# Mutating an antibody against S-adenosylmethionine tRNA ribosyltransferase

The target is S-adenosylmethionine tRNA ribosyltransferase from Actinomycetes, or possibly one domain of it: MDVDETGRALEQSILDLLAARAPTSTICPSEAARSVGSEDGWRNLMEPARRAARRLVAAGEVEVLQGGRVVDPATATGPIRIRRT

The starting antibody Fv, with heavy (H:) and light (L:) chain residues numbered sequentially and target residues left unprefixed: VH: QVHLVQSGSELKKPGASVKVSCKASGYSIKNIEIKWVRQAPGQGLEWMGWIEAEGGKQAYAQGFTGRFVFSLDTSVDTAFLEISSLKTEDTGIYYCATIVLNQGGDSGFSYELKNVWGRGTLVTVSS VL: QSVLTQPPSASGTPGQSVNISCSGSSSNIGSSDVYWYQQLPGTAPKLLIYRDNKRPSGVPDRFSGSKSDTSASLAISGLRSEDEADYYCATWDKSLDIWLFGGGTKLTVL

Computed backbone of the complex, before any changes:
């Protein structure tokens, strides 16, 4: 259950990053991780950022892409992009 | 800590070209979307469009699709606006702007949203 | 004429509140996030409100945003002389596929 403060901050940073851009723009999870994490520790937030993106997909807020195509975040491996729905 | 430093004012004749620069410091231009805004003398803000390095994406608002070209040079973290075939109605202040999210304070696991504008570049087109 | 309609001027006295309206349509305010910008005389614009009602770091809470249907409002409470500025709403228009600015409102603090 417990989505901690970090997970909530990552979700909000994803939404704020997307809101700052045109609706067709995408972001990488690393942008959210860098916004929340320290310069030396943000990489540790990469997997939490991907989990935050999955939660936002489940909430209908965003979609996840690979190679320009919407994919199921549960099965995607490798680099992803995030876009608002 | 993020700054957008714009090039100095320009005085041009109709038909000439101008290239306005917008250098980012404190953040990589690869990770932001640069928006361009025009403001004619005594007038409101006009949305010109945007450019981002990721995916090579850019778009121009209606009215800015011909003589206005955005570009980036990521090696020097600089965005450019080039205006060709200048007309007197191109006179105005040209701003670059972005929004960044910075890690917010000592606790970690938080962030702050910052809106950053250049100071503007005055382009005067006069015969 | 701007697609997003703002009153061209507004005024108030120090300590009072003022609302600045922004009227649009279902293709913009009715379906997209609203932003508000402040432009002090001779300076670049500054973001006051994003995503309808959120404030960036450093913007005091006496600035607040709201929207209903196809209209948005910027409320400024506890007016101060330094609030004298031009104010612009902005949003995305899904029909035109562009960002929009309102025509701007000049606020005078008397």
């Amino acid at each position: 259950m417990d989505v901690d403060e970090t997970g909530r901050a990552l979700e909000q940073s994803i939404l704020d990053l997307l809101a700052a851009r045109a609706p067709t723009s995408t972001i990488c999870p690393s942008e959210a991780a860098r916004s929340v994490g320290s310069e030396d520790g943000w990489r540790n937030l990469m997997e939490p950022a991907r989990r935050a993106a999955r939660r936002l997909v489940a909430a209908g807020e965003v979609e996840v892409l690979q190679g320009g195509r919407v994919v199921d975040p549960a099965t995607a491996t490798g680099p992803i992009r995030i876009r608002r729905t | 800590q993020v700054h957008l430093v714009q090039s100095g004012s320009e005085l041009k004749k109709p038909g000439a070209s101008v290239k306005v620069s917008c250098k980012a410091s404190g953040y990589s231009i690869k990770n932001i979307e640069i928006k361009w805004v025009r403001q004619a003398p005594g007038q409101g803000l006009e949305w010109m469009g945007w450019i981002e390095a990721e995916g090579g994406k850019q778009a121009y608002a209606q009215g800015f699709t011909g003589r206005f070209v955005f570009s980036l040079d990521t090696s020097v973290d600089t965005a450019f606006l080039e205006i060709s075939s200048l007309k007197t109605e191109d006179t105005g202040i040209y701003y670059c702007a972005t929004i960044v999210l910075n890690q917010g304070g000592d606790s970690g696991f938080s962030y702050e949203l910052k809106n950053v504008w250049g100071r503007g570049t005055l382009v005067t087109v006069s015969s | 004429q701007s697609v997003l309609t703002q009153p061209p001027s507004a005024s108030g006295t120090p300590g009072q509140s003022v609302n600045i309206s922004c009227s649009g349509s279902s293709s913009n305010i009715g379906s997209s996030d609203v932003y508000w910008y402040q432009q002090l005389p001779g300076t670049a614009p500054k973001l006051l409100i994003y995503r309808d009602n959120k404030r960036p770091s450093g913007v005091p809470d006496r600035f607040s945003g709201s929207k209903s249907d196809t209209s948005a409002s910027l409320a400024i409470s506890g007016l101060r002389s330094e609030d004298e500025a031009d104010y612009y709403c902005a949003t995305w228009d899904k029909s035109l596929d562009i960002w929009l600015f309102g025509g701007g409102t000049k606020l005078t603090v008397l």

All structures and binding outcomes here are computed predictions, with no measured affinities behind them.

Mutant 1. The mutation is L:lysine 54 to aspartate, in CDR-L2, where the lysine just grazes the target's Asp16. Predicted binding is weaker than for the starting design, which stays the best design so far. The aspartate finds no lasting contact, and putting a negative charge in place of a positive one near Asp16 is probably unfavorable.

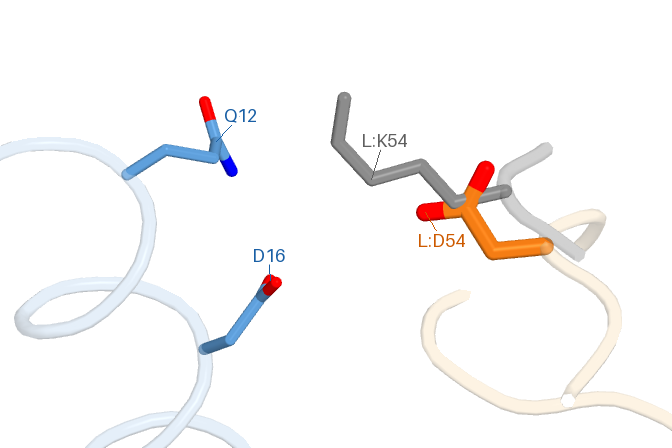
L:lysine 54 to aspartate, with the old side chain in gray, the new one in orange, and target residues Gln12 and Asp16 in blue. The close-ups each come from a single predicted structure, whose polar contacts are dashed; the text follows the consensus of the predictions, so the two can differ.

Mutant 2. H:isoleucine 99 to leucine is paired with L:tyrosine 35 to glutamine. The isoleucine, in CDR-H3, rests on Ala20, and the tyrosine, in CDR-L1, hydrogen-bonds to the Ala19 backbone. The pair ranks about level with the start and is set aside. Leucine still covers Ala20, while glutamine hardly reaches Ala19. Either that hydrogen bond is dispensable here or something offsets its loss.

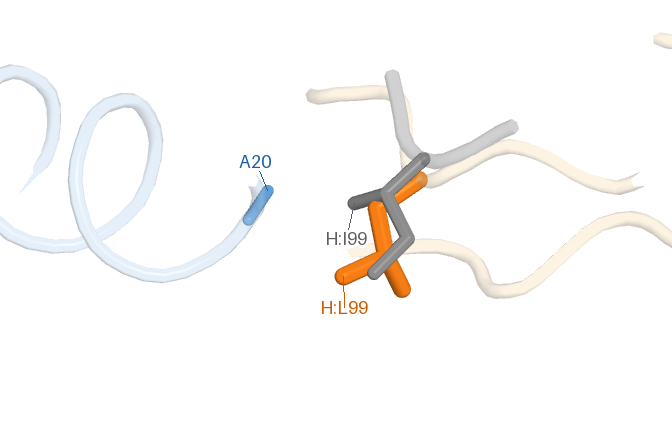
H:isoleucine 99 to leucine, beside target Ala20.

Mutant 3. Next come H:glutamate 52 to tryptophan in CDR-H2 and L:tryptophan 92 to tyrosine in CDR-L3. The glutamate hydrogen-bonds to Ser25, and the original tryptophan covers Ala22 and Pro23 in the same target loop. Predicted binding is essentially unchanged, and neither mutation is kept. H:Trp52 lies against Arg21 and Ser25, while L:Tyr92 holds only Pro23, so gains and losses may cancel.

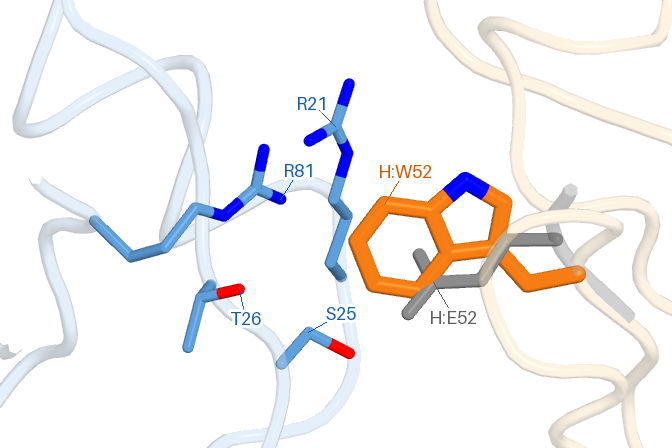
H:glutamate 52 to tryptophan, with target Arg21, Ser25, Thr26 and Arg81.

Mutant 4. H:glycine 55 to glutamate adds a side chain at a CDR-H2 position with no steady hold on the target. The mutation is predicted to stabilize the complex, giving a new best design so far. The glutamate leans on Thr26 and hydrogen-bonds to both its side chain and its backbone. This anchor seems to outweigh the loss of the bond between H:Glu52 and Ser25, and a new closeness between the like charges of H:Glu54 and the target's Glu31.

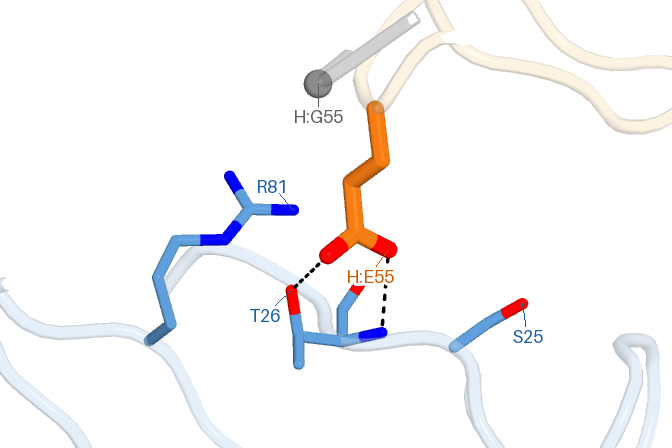
H:glycine 55 to glutamate, with target Ser25, Thr26 and Arg81.

Mutant 5. This one combines H:glycine 108 to lysine with L:aspartate 33 to glycine. The CDR-H3 glycine brushes Val36, and the CDR-L1 aspartate forms a salt bridge with Arg84. The mutant is expected to be a weaker binder and is dropped. Neither new residue engages the target, and H:Leu113 and L:Tyr50 each lose a contact with Asp16. The missing salt bridge is a plausible cause, though the lysine could share the blame.

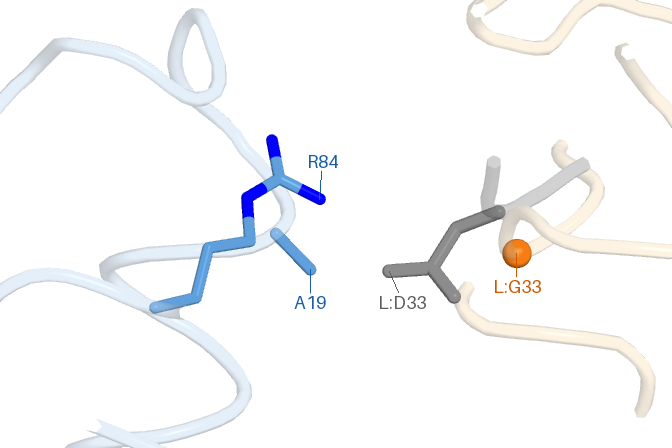
L:aspartate 33 to glycine, with target Ala19 and Arg84.

Mutant 6. H:glutamate 54 to aspartate comes with H:asparagine 102 to leucine. The glutamate lies against Arg81 in a salt bridge but is also close to Glu31; the asparagine, in CDR-H3, skims Ser35. Together they are predicted to strengthen binding, and both join H:Glu55 in the best design so far. The shorter acid keeps the salt bridge and remains near Glu31, and leucine still only skims Ser35. Nearby, H:Gln103 gains contact with Ser38 and H:Phe109 with Val36. CDR-H3 may be better seated, but neither mutation can take the credit alone.

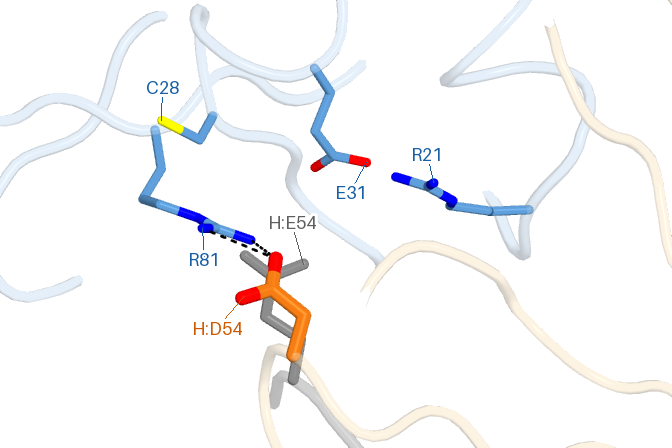
H:glutamate 54 to aspartate, with target Arg21, Cys28, Glu31 and Arg81.

Mutant 7. L:arginine 51 to serine alters a CDR-L2 residue that forms a salt bridge with Asp16, hydrogen-bonds to Gln12 and lies along Leu15 and Ala19. Predicted binding is much weaker, so the arginine stays. Serine retains only a faint touch on Asp16, and across the interface H:Glu55 loses its bonds to Thr26. A short, neutral side chain apparently cannot span this face of the target helix or balance its charge.

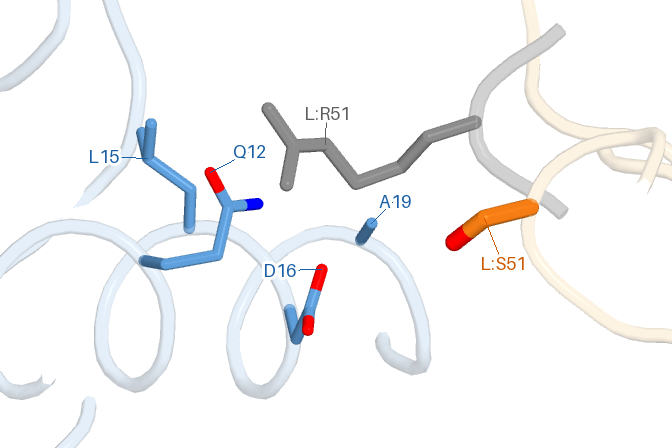
L:arginine 51 to serine, with target Gln12, Leu15, Asp16 and Ala19.

Mutant 8. Here H:glutamate 33 to aspartate accompanies H:leucine 101 to phenylalanine. The CDR-H1 glutamate sits against Arg21 and hydrogen-bonds to the Ala22 backbone, while the CDR-H3 leucine nestles among Ser13, Asp16, Leu17 and Ser35. The pair ranks far worse and is discarded. Aspartate gains a salt bridge with Arg21, but the Ala22 bond disappears, as does H:Asn31's bond to Arg21. Phenylalanine trades Ser13 and Ser35 for Ala20. The acid may be too short, the ring too bulky, or both.

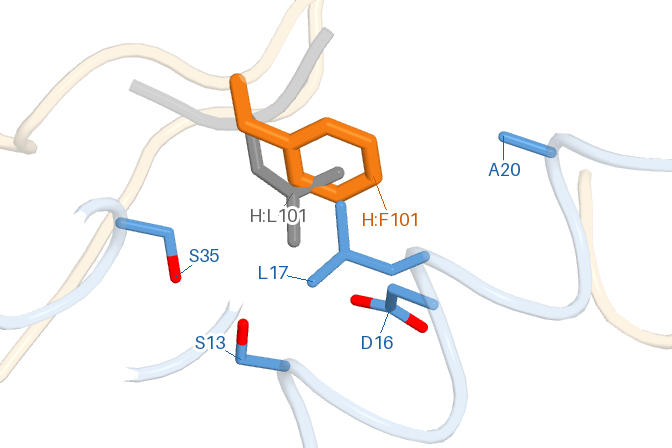
H:leucine 101 to phenylalanine, with target Ser13, Asp16, Leu17, Ala20 and Ser35.

Mutant 9. H:leucine 102 to threonine changes a residue with only a glancing contact at Ser35. It is predicted to destabilize the complex greatly, and leucine is retained. Threonine meets Ser35 just as lightly, so local contacts do not explain the drop. H:Glu55 loses its Thr26 hydrogen bonds, which hints at an indirect effect on loop shape or on how the antibody sits.

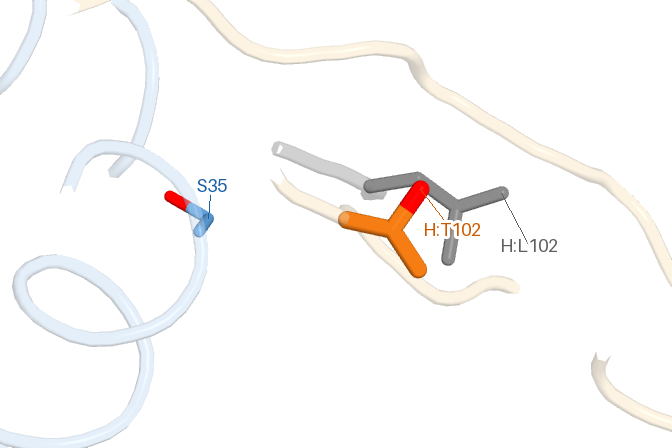
H:leucine 102 to threonine, beside target Ser35.

Mutant 10. The mutations are H:phenylalanine 109 to tyrosine and L:tryptophan 92 to leucine. The phenylalanine contacts Thr6, Val36 and Leu45 and shares a backbone hydrogen bond with Val36; the tryptophan covers Ala22 and Pro23. This mutant is expected to be a much weaker binder, and neither mutation is kept. Tyrosine has the same neighbors but lacks the backbone bond, leucine reaches only Pro23, and H:Glu55 again loses its Thr26 bonds. Mutant 3 also gave up the Ala22 contact, with no net penalty, so that loss alone is an unlikely explanation.

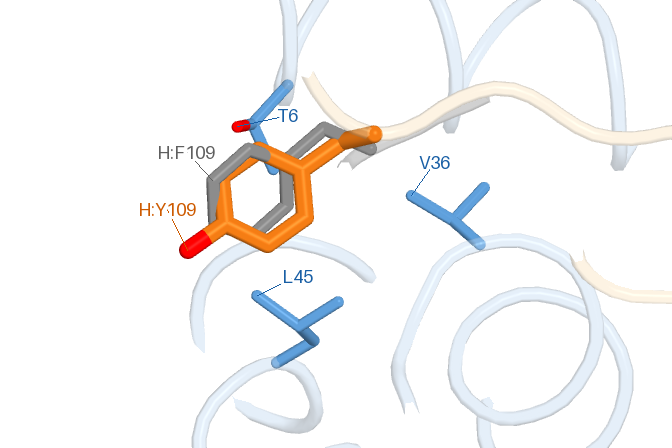
H:phenylalanine 109 to tyrosine, with target Thr6, Val36 and Leu45.

Mutant 11. H:leucine 101 to tyrosine is combined with H:phenylalanine 109 to leucine, changing both the residue among Ser13, Asp16, Leu17 and Ser35 and the ring against Thr6, Val36 and Leu45. The combination ranks far worse and goes no further. Its modelled placement is too uncertain to read contacts from. Together with mutant 8, it suggests that position 101 has little room for a ring, although both mutants carry a second mutation.

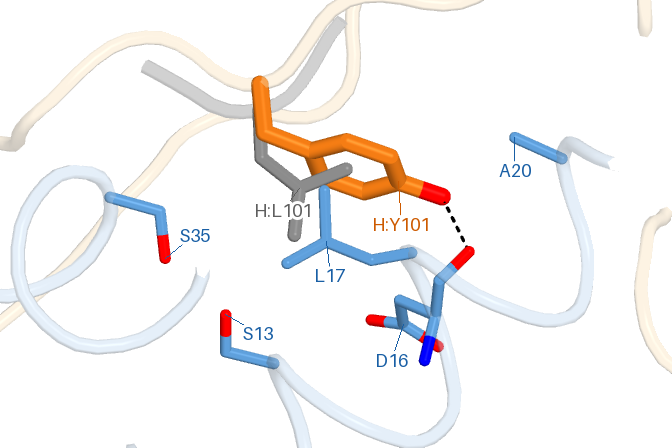
H:leucine 101 to tyrosine, with target Ser13, Asp16, Leu17, Ala20 and Ser35.

Mutant 12. L:tyrosine 35 to histidine replaces a ring that now both rests on Ala19 and hydrogen-bonds to its backbone. This is predicted to weaken binding, so tyrosine remains. Histidine scarcely reaches Ala19, and H:Glu55's bonds to Thr26 vanish. Shorter reach may contribute, but glutamine lost the same Ala19 bond in mutant 2 without a net cost, so the effect may depend on the other residues present.

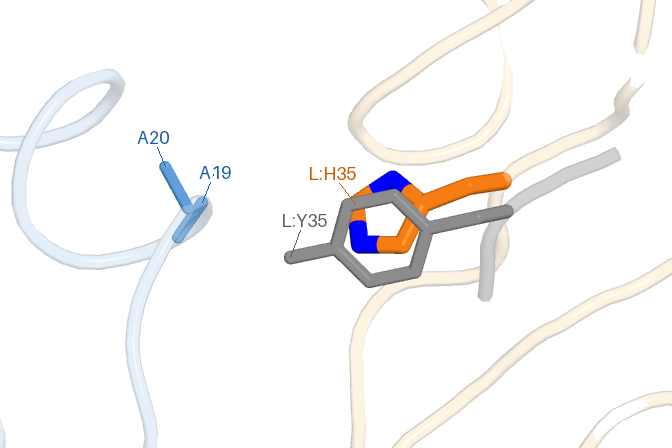
L:tyrosine 35 to histidine, with target Ala19 and Ala20.

Mutant 13. H:phenylalanine 109 to threonine, on its own, removes the ring that meets Thr6, Val36 and Leu45. Predicted binding is weaker, and the best design so far stands. Threonine touches Glu5 instead, and a new bond from the H:Gly108 backbone to Thr6 does not appear to compensate. A small polar residue probably covers this largely nonpolar patch poorly.

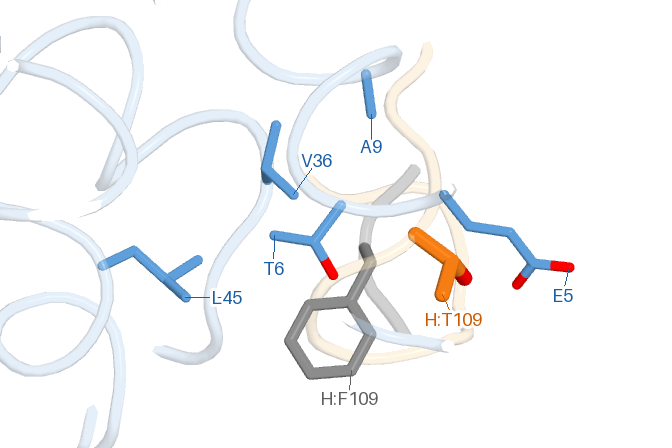
H:phenylalanine 109 to threonine, with target Glu5, Thr6, Ala9, Val36 and Leu45.

Mutant 14. L:tryptophan 99 to tyrosine swaps the CDR-L3 ring lying against Arg21 and Ala22. The ranking hardly moves, and tryptophan is kept. Tyrosine stays against Ala22 and hydrogen-bonds to the backbone of both residues, seemingly making up in polar contact what it gives away in surface.

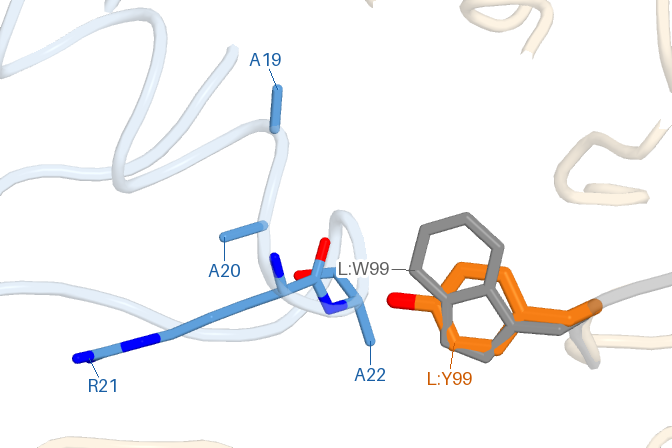
L:tryptophan 99 to tyrosine, with target Ala19, Ala20, Arg21 and Ala22.

Mutant 15. H:leucine 102 to aspartate puts a charge at the position that grazes Ser35. Predicted binding is far weaker, and the mutation is dropped. The Ser35 contact remains slight, while H:Glu33 and H:Glu55 lose their bonds to the backbone of Ala22 and Thr26. With threonine also faring badly and asparagine present only in lower-ranked designs, this position seems to prefer a nonpolar side chain, perhaps to support CDR-H3.

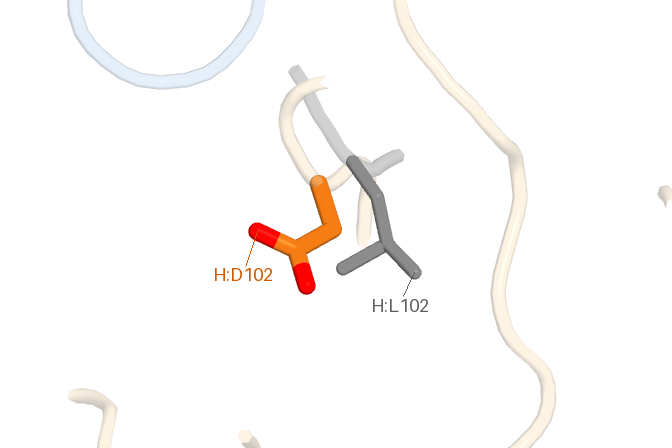
H:leucine 102 to aspartate, with no target residue near enough to be drawn.

Mutant 16. H:isoleucine 32 to valine trims a CDR-H1 residue in marginal contact with Arg21. The mutant is expected to be a stronger binder and becomes the best design so far. Valine touches Arg21 no more than isoleucine does, so its own contacts offer no explanation. H:Lys57 gains a hydrogen bond to the Thr24 backbone and H:Gln103 leaves Ser38, suggesting a small resettling of the loops.

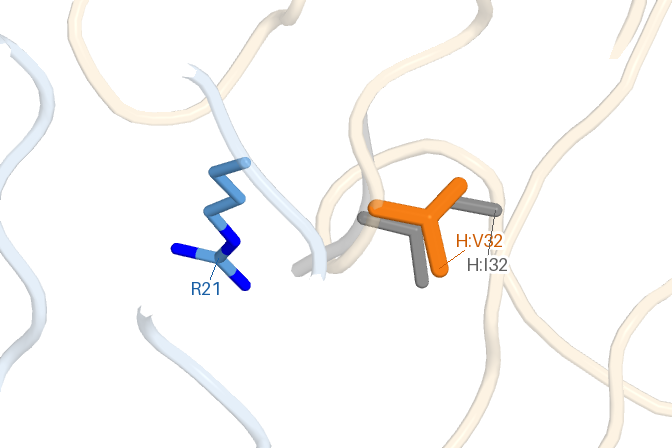
H:isoleucine 32 to valine, beside target Arg21.

Mutant 17. L:arginine 51 to lysine keeps the positive charge on the residue spanning Gln12, Leu15, Asp16 and Ala19. It ranks worse, so arginine stays. Lysine preserves the Asp16 salt bridge and the Ala19 contact but loses Gln12 and Leu15. Set beside serine's larger drop, this suggests that charge does part of the job and arginine's broad, hydrogen-bonding tip adds to it.

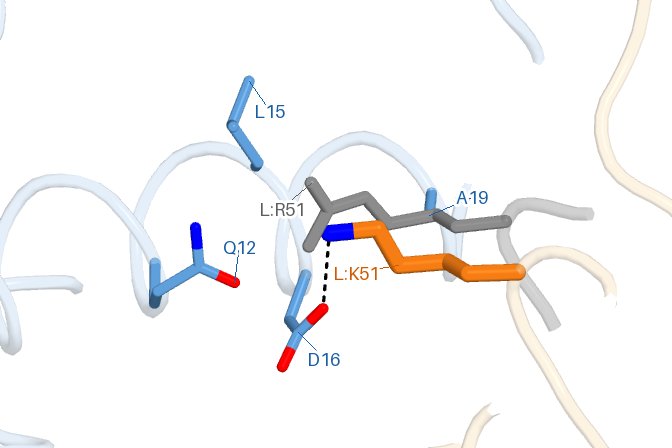
L:arginine 51 to lysine, with target Gln12, Leu15, Asp16 and Ala19.

Mutant 18. H:serine 107 to glutamine lengthens a CDR-H3 residue that has no consistent target contact. Predicted binding is about the same, and serine stays. Glutamine finds no partner either, which likely explains the indifference.

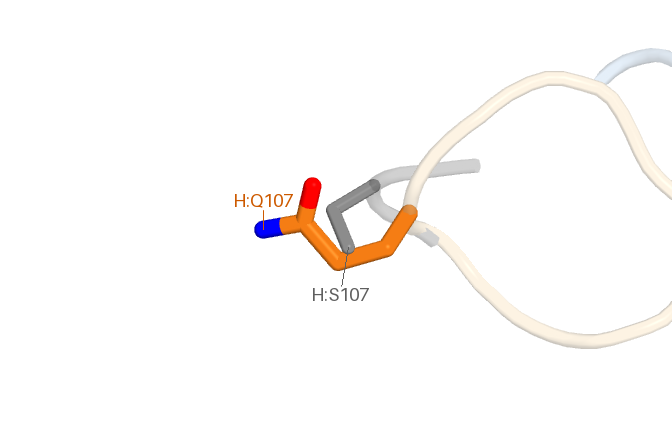
H:serine 107 to glutamine, with no target residue within drawing range.

The best design overall is mutant 16, which carries H:Val32, H:Asp54, H:Glu55 and H:Leu102 and ranks far better than the start, with a confidently predicted interface: VH: QVHLVQSGSELKKPGASVKVSCKASGYSIKNVEIKWVRQAPGQGLEWMGWIEADEGKQAYAQGFTGRFVFSLDTSVDTAFLEISSLKTEDTGIYYCATIVLLQGGDSGFSYELKNVWGRGTLVTVSS VL: QSVLTQPPSASGTPGQSVNISCSGSSSNIGSSDVYWYQQLPGTAPKLLIYRDNKRPSGVPDRFSGSKSDTSASLAISGLRSEDEADYYCATWDKSLDIWLFGGGTKLTVL

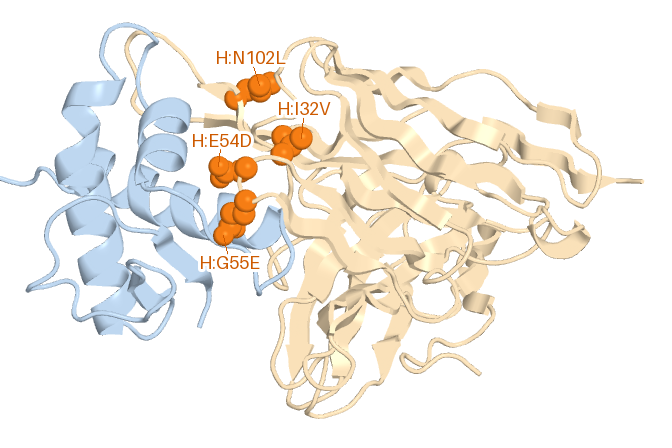
The whole final complex, with the target in pale blue, the antibody in pale orange, and side chains that differ from the start as orange spheres.

So what does this target want? Along the helix from Gln12 to Ala20, the predictions favor surrounding Asp16 with partners. L:Arg51 supplies charge and reach that neither serine nor lysine matches, while H:Tyr111 and L:Tyr50, both untested, add hydrogen bonds. Leucine fits at H:101, tyrosine at L:35 reaches the Ala19 backbone, and phenylalanine is favored at H:109, though only its Thr6 contact persists in the final model.

On the loop from Arg21 to Thr26, the predictions favor aromatic cover from H:Trp50, L:Trp92 and L:Trp99, with tyrosine an even trade at L:99. The loop also offers backbone hydrogen bonds to H:Glu33, H:Lys57 and H:Glu55. Acids suit the target's arginines: H:Asp54 and H:Glu55 both pair with Arg81 in the final model, and L:Asp33 pairs with Arg84. Even at the margins of the interface, leucine at H:102 and valine at H:32 are favored.

The predictions argue against an acid at L:54 near Asp16, polar or charged residues at H:102, a small polar residue at H:109, histidine at L:35 and, less certainly, aromatic rings at H:101.